The target was the anti-sigma factor antagonist from Devosia sp.

Target sequence: MDWNVIELDNGITLVELIGRMDVPGALKADPAFAQIAGEATRVIVDLGRLEFLASLGIRTLVTTSKTLRAKDGNLVVLSPQPNVEQVLRSSGIDTIIPIAKDRAEAESSVLA

Starting binder sequence: NNESEEEEEEEEEEANDDLLKKAPKFVKAVKRLIKERNLSEESKEEMYKLRREFIFEIFDAPPEEIEKTYEKYMRKLLKIQ

This is the structural model for those sequences.
């Protein structure tokens, strides 16, 4: 599992997740998400290249969202693949973390 | 199938995860109650607020507290009229 962190011109931090966020992948990414939550305010997590998301990875997203909300920020997920989207929606994650279909929607949602 | 042993292990881990059992169960309970009951808009809003609190709390809970957290929120949900 790999990720890229991209600072956008409009104050948004874009995090691209690549591969499989299984138990080892989530543990590997946790320090990066902790740093992002500490330094950023508005985060888009691009799931378009993420093939799998374990429950531990969902906890990372929820924890990050909670931290960002505490400083009046927000976290939005972008373009999850069908299997990942199904897990997010069935678990109710979509009720606390917006799921955007494209970049424009994600940016509008995270800035709202 | 030997090539997908890693995938099977991850699927079993996911299938045995209390979060992936309890979170969907609570979400479905909220949907069922809203669909089956003639609730006021205030009561529906109370259920949606409780669902949000549940998701934040249960995904932050240590493994040994997941069942207790689920039961706490189910009791609160069933009291909403």
């Amino acid at each position: 599992m790999d990720w890229n962190v991209i600072e956008l011109d409009n104050g948004i931090t874009l995090v691209e997740l690549i591969g499989r966020m299984d138990v080892p992948g989530a543990l590997k990414a946790d320090p990066a998400f902790a740093q992002i939550a500490g330094e950023a305010t508005r985060v888009i997590v691009d799931l378009g290249r993420l093939e799998f998301l374990a429950s531990l990875g969902i906890r990372t997203l929820v924890t990050t969202s909670k931290t960002l909300r505490a400083k009046d920020g927000n976290l939005v997920v972008l373009s999850p693949q069908p299997n990942v989207e199904q897990v997010l929606r069935s678990s109710g994650i979509d009720t606390i973390i917006p799921i955007a279909k494209d970049r424009a929607e994600a940016e509008s949602s995270v800035l709202a | 199938n030997n090539e997908s042993e890693e995938e099977e292990e991850e699927e079993e881990e996911e299938a045995n995860d209390d979060l992936l059992k309890k979170a969907p169960k609570f979400v479905k309970a909220v949907k069922r109650l809203i669909k089956e009951r003639n609730l006021s808009e205030e009561s529906k809003e109370e259920m949606y607020k409780l669902r949000r609190e549940f998701i934040f709390e249960i995904f932050d809970a240590p493994p040994e507290e997941i069942e207790k957290t689920y039961e706490k929120y189910m009791r609160k949900l069933l009291k909403i009229q």

All structures and binding outcomes described here were computed, and none was measured.

## Trial 1: A23Y

The first swap, A23Y, replaced an alanine in the binder's second helix that rested against target Ser91. It was predicted to be severely damaging, and the starting design remained the incumbent, or running best. No reliable binding arrangement emerged, perhaps because a bulky ring could not fit where a methyl group had sat.

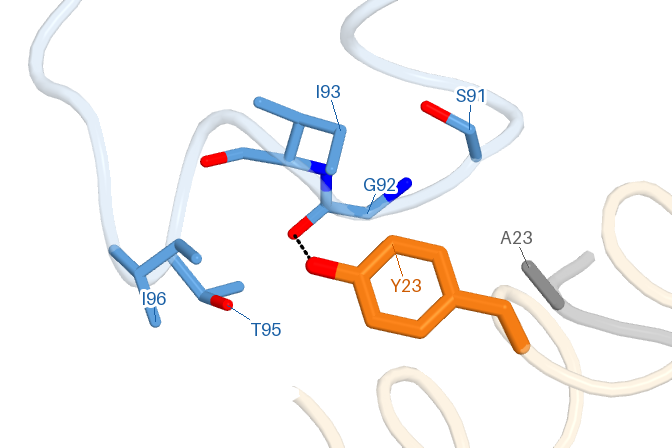
A23Y near target Ser91, Gly92 and Ile93, with the old side chain gray, the new one orange and target residues blue. Dashes in these pictures mark polar contacts in a single prediction; the description keeps to bonds found in a majority of the models.

## Trial 2: E10I, A23E, P24L

E10I removed a first-helix glutamate that paired with target Arg20 and touched Phe52. A23E and P24L changed residues lying against target Ser91 and, for the proline, Ser90. The modelled interaction got weaker, and the incumbent stayed. Binder Ile10 found no lasting partner, while Glu23 and Leu24 both met target Ser91. The lost salt bridge or the crowding of a charge against the target may have contributed.

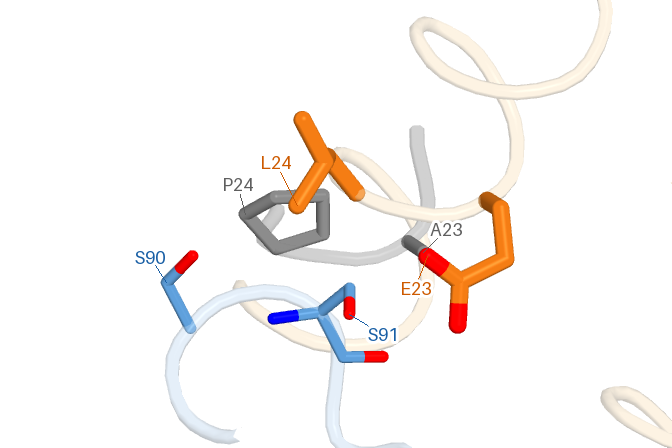
P24L and A23E beside target Ser90 and Ser91.

## Trial 3: F56E, F59I, D60N

These swaps fell in the binder's third helix. Phe56 had touched target Val62, Lys66, Arg69 and Ile96; Phe59 had lain against target Ile58, Val62, Ser91 and Ile93; and Asp60 had paired with target Lys66. The variant was far inferior by the score and was discarded. Binder Glu56 formed a salt bridge with target Arg69, Ile59 packed only against target Arg59 and Val62, and Asn60 merely grazed the surface. A new ion pair apparently could not repay the lost nonpolar packing.

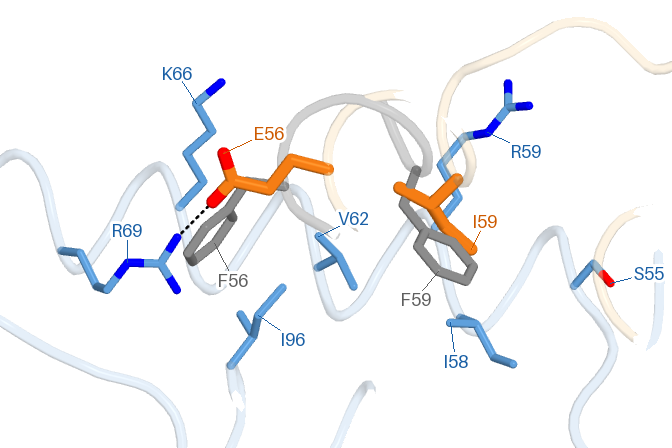
F59I and F56E with target Ile58, Arg59, Val62, Arg69 and Ile96.

## Trial 4: D17Y, F56D, F59M

D17Y replaced a binder loop residue hydrogen-bonded to target Ser55, while F56D and F59M replaced the two rings flanking target Val62. The combination was predicted to be highly damaging and was dropped. The binder could not be placed with confidence. Losing both rings was a plausible cause, although the loop swap may have shared the blame.

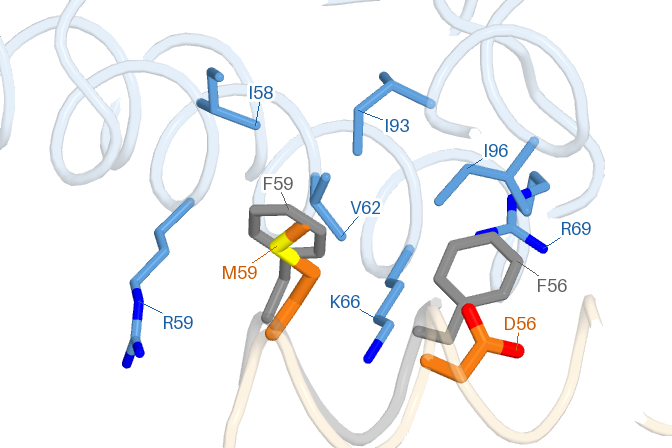
F59M and F56D near target Ile58, Val62, Ile93 and Ile96.

## Trial 5: P24I, I55V, D60L

P24I changed the proline beside target Ser90 and Ser91, I55V shortened the side chain on target Gly92 and Ile96, and D60L removed the salt bridge to target Lys66. The modelled interaction got stronger, and this design became the incumbent.

Binder Ile24 touched target Ser90, Val55 added target Ile93 to its partners, and Leu60 spread across target Val62, Thr63 and Lys66. Binder Leu20 and Val27 also gained contacts, with target Val87 and Ser91 respectively. Nonpolar packing may have outweighed the ion pair, since exposed salt bridges compete with water, but no swap could be credited alone.

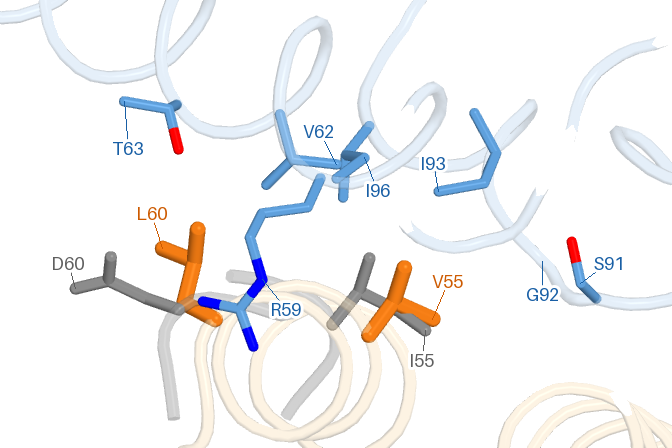
I55V and D60L with target Val62, Thr63, Gly92, Ile93 and Ile96.

## Trial 6: F56W

F56W enlarged the binder ring that now touched target Val62, Arg69 and Ile96. The swap was predicted to be advantageous and joined the incumbent. Trp56 kept those partners and added target Ser65 and Lys66. The broader indole probably covered more of the patch, including the nonpolar stems of the lysine and arginine.

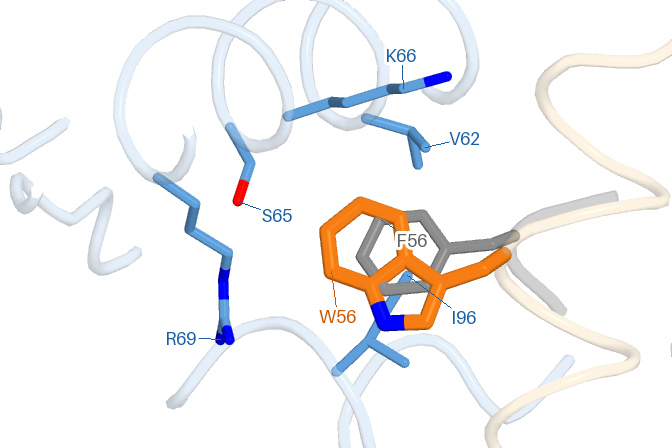
F56W among target Val62, Ser65, Lys66, Arg69 and Ile96.

## Trial 7: E6S, L19E, V55Y

E6S changed a binder residue without a steady partner. L19E replaced a leucine resting on target Arg59, and V55Y replaced the valine over target Gly92, Ile93 and Ile96. The modelled interaction became much weaker, so the incumbent stood. Binder Glu19 paired with target Arg59, and Tyr55 reached target Ser91 but left Ile93. Binder Ile24, Arg51 and Phe59 each lost a contact nearby, suggesting that the tyrosine wedged the surfaces apart.

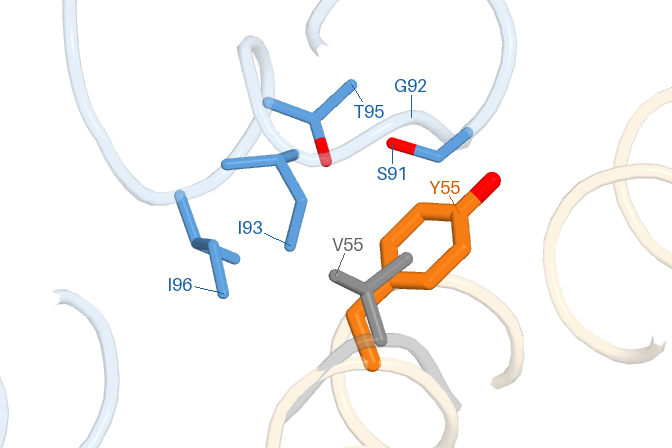
V55Y beside target Ser91, Gly92, Ile93 and Ile96.

## Trial 8: E12L

E12L altered a first-helix glutamate that had no persistent contact with the target. It was predicted to be tolerated, without displacing the incumbent. The leucine made no steady contact either, so it presumably had nothing to bury itself against.

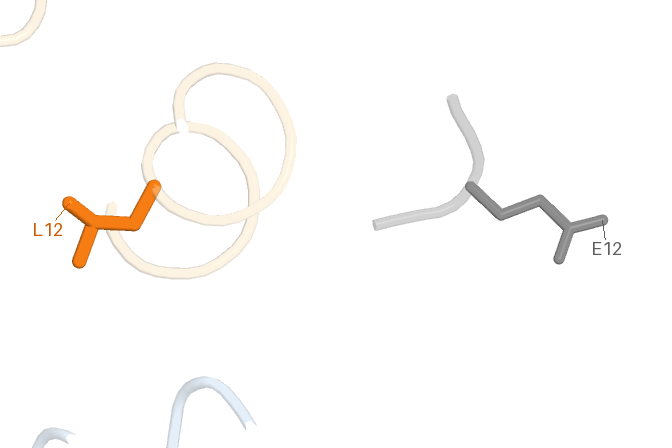
E12L, with the old binder overlaid on the new pose and no target residue near enough to draw.

## Trial 9: D17S, W56Y, A61I

D17S changed the hydrogen-bond partner of target Ser55, W56Y replaced the indole spanning target Val62 to Arg69, and A61I changed a loop residue whose backbone bonded to target Arg59. By the score, the result was inferior and was set aside. Binder Tyr56 kept target Val62 and Ile96 and hydrogen-bonded to Arg69, but gave up Ser65 and Lys66. Binder Ser17 and Ile61 only brushed their former partners, so several small losses may have added up.

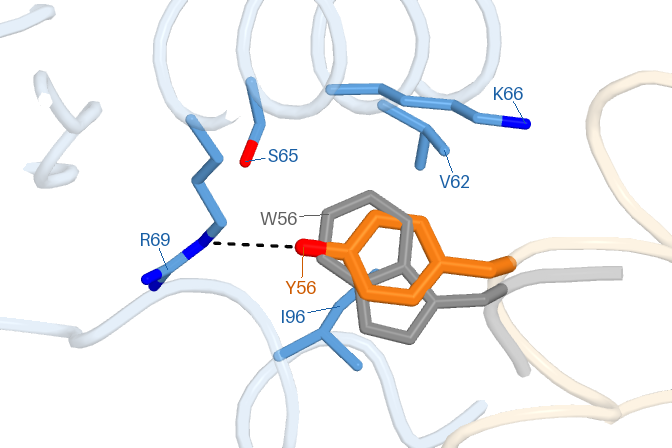
W56Y with target Val62, Ser65, Lys66, Arg69 and Ile96.

## Trial 10: L20V, W56Q, F59W

L20V shortened the leucine on target Val87, W56Q removed the indole beside target Arg69, and F59W enlarged the ring against target Ile58, Val62, Ser91 and Ile93. The modelled interaction weakened, and the incumbent held. Binder Val20 lost target Val87, Gln56 kept only a hydrogen bond to target Arg69, and Trp59 traded target Ser91 for Ser55. A larger ring at 59 seemingly could not offset the packing lost elsewhere.

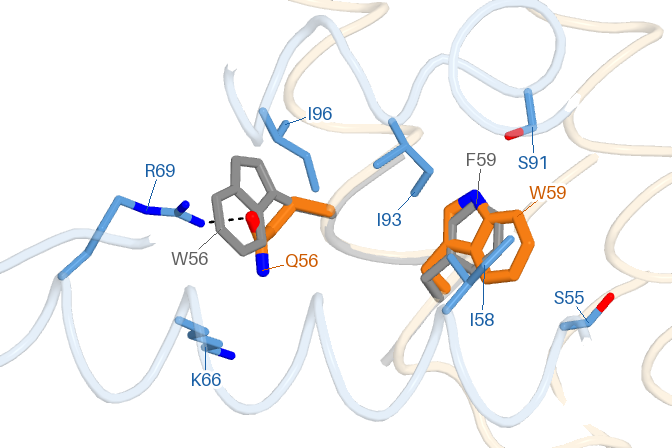
F59W and W56Q near target Ser55, Ile58, Arg69, Ser91 and Ile93.

## Trial 11: E6M

E6M replaced a first-helix glutamate that lacked a stable target partner. The design was about level by the score and was not adopted. Binder Met6 also stayed unengaged, which probably explained the indifference.

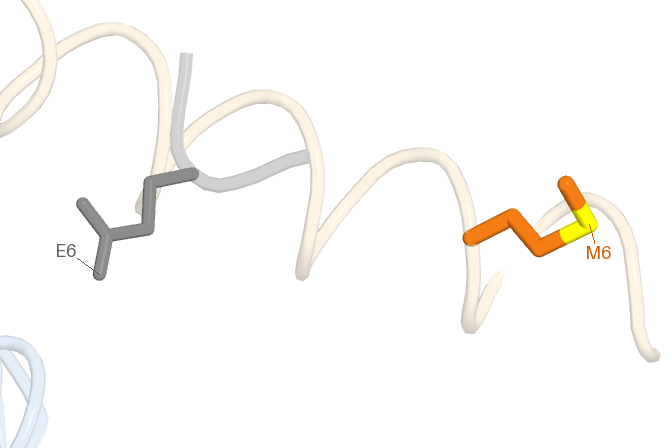
E6M, with the old binder superimposed on the new pose and no target residue within drawing range.

## Trial 12: N16D

N16D put a charge on a binder loop residue with no regular target contact. The modelled interaction was essentially unchanged, as was the incumbent. Yet Asp16 packed against target Ala54, Ser55 and Leu56, hydrogen-bonding to Ser55 and to the backbone of both Ser55 and Leu56. These contacts did not explain the outcome, though the cost of stripping water from a carboxylate may have cancelled them.

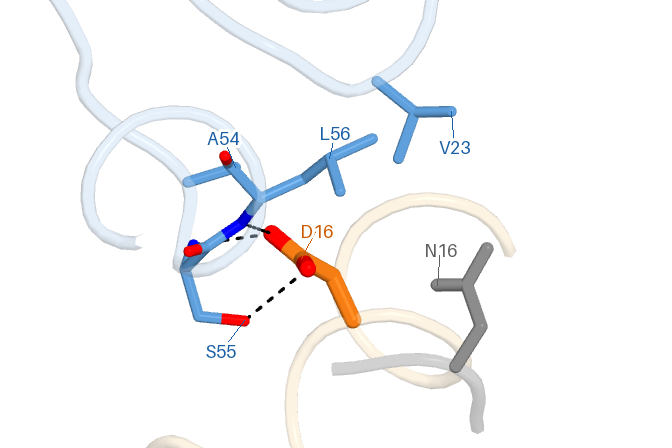
N16D by target Ala54, Ser55 and Leu56, with the old binder overlaid on the new pose.

## Trial 13: A23S, F59Y, L60F

A23S and F59Y each added a hydroxyl to a residue touching target Ser91, and L60F replaced the leucine on target Val62, Thr63 and Lys66. The set was predicted to be very damaging and was rejected. Binder Ser23 and Phe60 kept the same partners, while Tyr59 lost target Ser91 and Leu19 lost target Arg59. Such modest changes hardly accounted for the drop; buried hydroxyls lacking partners were one possibility.

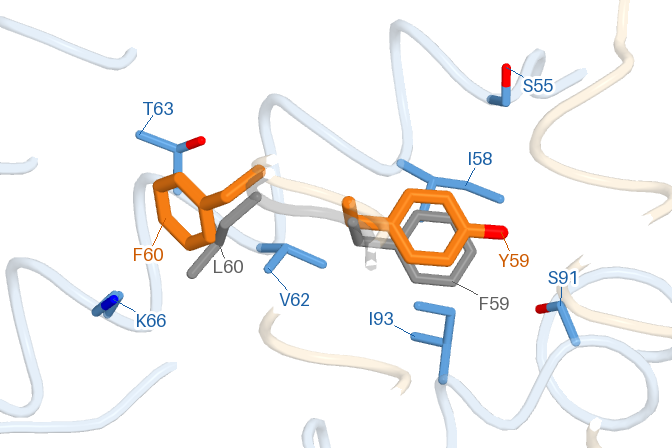
F59Y and L60F with target Ile58, Val62, Thr63, Lys66 and Ser91.

## Trial 14: E6I, R52K, F59R

E6I changed an unengaged binder residue, R52K replaced an arginine bonded to the backbone of target Thr95, and F59R put a charge in place of the ring on target Ile58, Val62, Ser91 and Ile93. The variant proved far inferior by the score, leaving the incumbent in place.

The binder adopted a different pose, with neither Ile6 nor Lys52 holding a contact. Its Arg59 hydrogen-bonded to target Ser65 and Asn74 and lay against Lys66 and Arg69, close to like charge. The largely nonpolar site probably could not accommodate arginine.

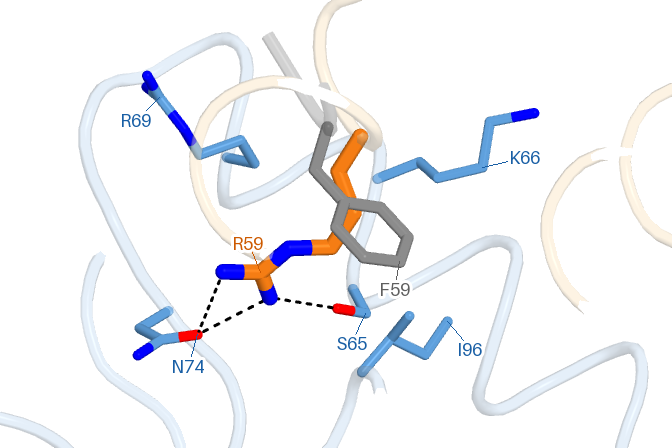
F59R near target Ser65, Lys66, Arg69 and Asn74, with the old binder superimposed on the new pose.

## Trial 15: A15E

A15E changed a binder loop alanine that had no lasting contact with the target. The swap was predicted to be tolerated but was not carried forward. Glu15 likewise found no partner and probably faced solvent.

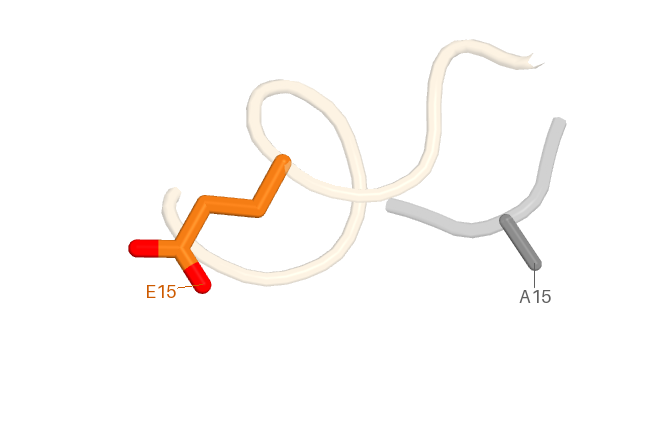
A15E, with the old binder laid over the new pose and no target residue close enough to show.

## Trial 16: R52V, W56F, L60M

R52V removed the side chain bonded to the backbone of target Thr95, W56F shrank the ring spanning target Val62 to Arg69, and L60M replaced the leucine on target Val62, Thr63 and Lys66. The modelled interaction got weaker, and the incumbent survived. Binder Val52 touched target Ile96, Met60 kept the leucine's partners, and Phe56 lost target Ser65. This agreed with the preference for tryptophan in trial 6, although the lost hydrogen bond may also have mattered.

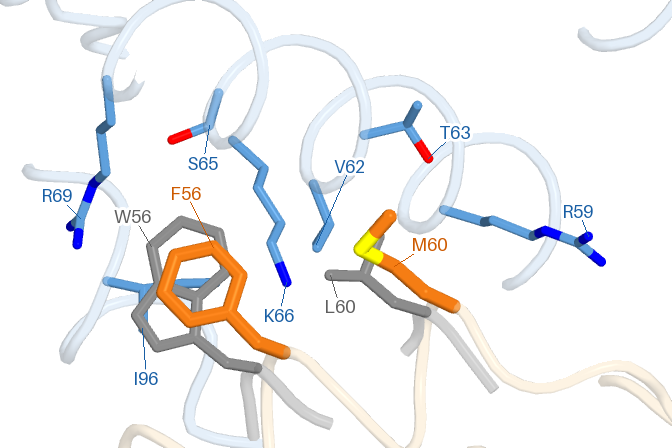
W56F and L60M with target Val62, Thr63, Ser65, Lys66 and Arg69.

## The final design and what the target wants

The best design came from trial 6 and carried P24I, I55V, F56W and D60L. It was far superior to the start by the score, with a confidently predicted interface.

Final binder sequence: NNESEEEEEEEEEEANDDLLKKAIKFVKAVKRLIKERNLSEESKEEMYKLRREFVWEIFLAPPEEIEKTYEKYMRKLLKIQ

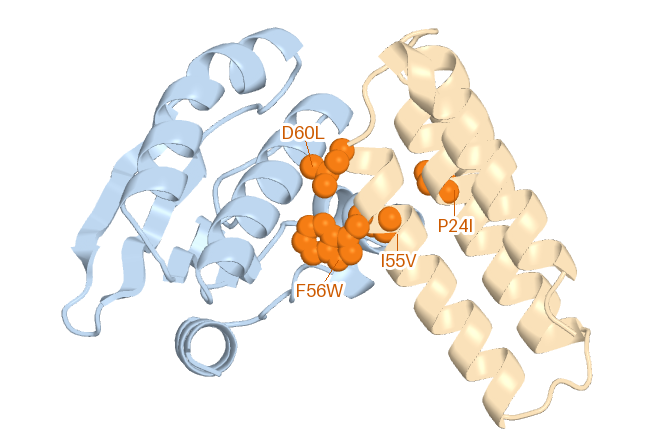
The final complex, with the target pale blue, the binder pale orange and side chains that differ from the start as orange spheres.

The predictions favored nonpolar packing led by the binder's third helix. They preferred tryptophan at 56, across target Val62, Ser65, Lys66, Arg69 and Ile96, the only gain traced to a single swap. They also favored phenylalanine at 59 against target Ile58, Val62, Ser91 and Ile93, a compact valine at 55 over target Gly92, and leucine at 60 beside target Thr63, although these positions were only varied alongside others.

In the binder's second helix, the favored design placed Leu19 on target Arg59, Leu20 on target Val87, and Ala23, Ile24 and Val27 around target Ser90 and Ser91. Hydrogen bonds ran from binder Asp17 to target Ser55, from binder Arg52 to the backbone of target Thr95, and from the binder backbone at 59 and 61 to target Arg59.

The predictions argued against a bulky ring at 23 and, less directly, against one at 55, charged or hydroxyl-bearing side chains at 59, and trading the packing at 19 or 56 for salt bridges. Single swaps at binder positions 6, 12, 15 and 16 offered no predicted gain.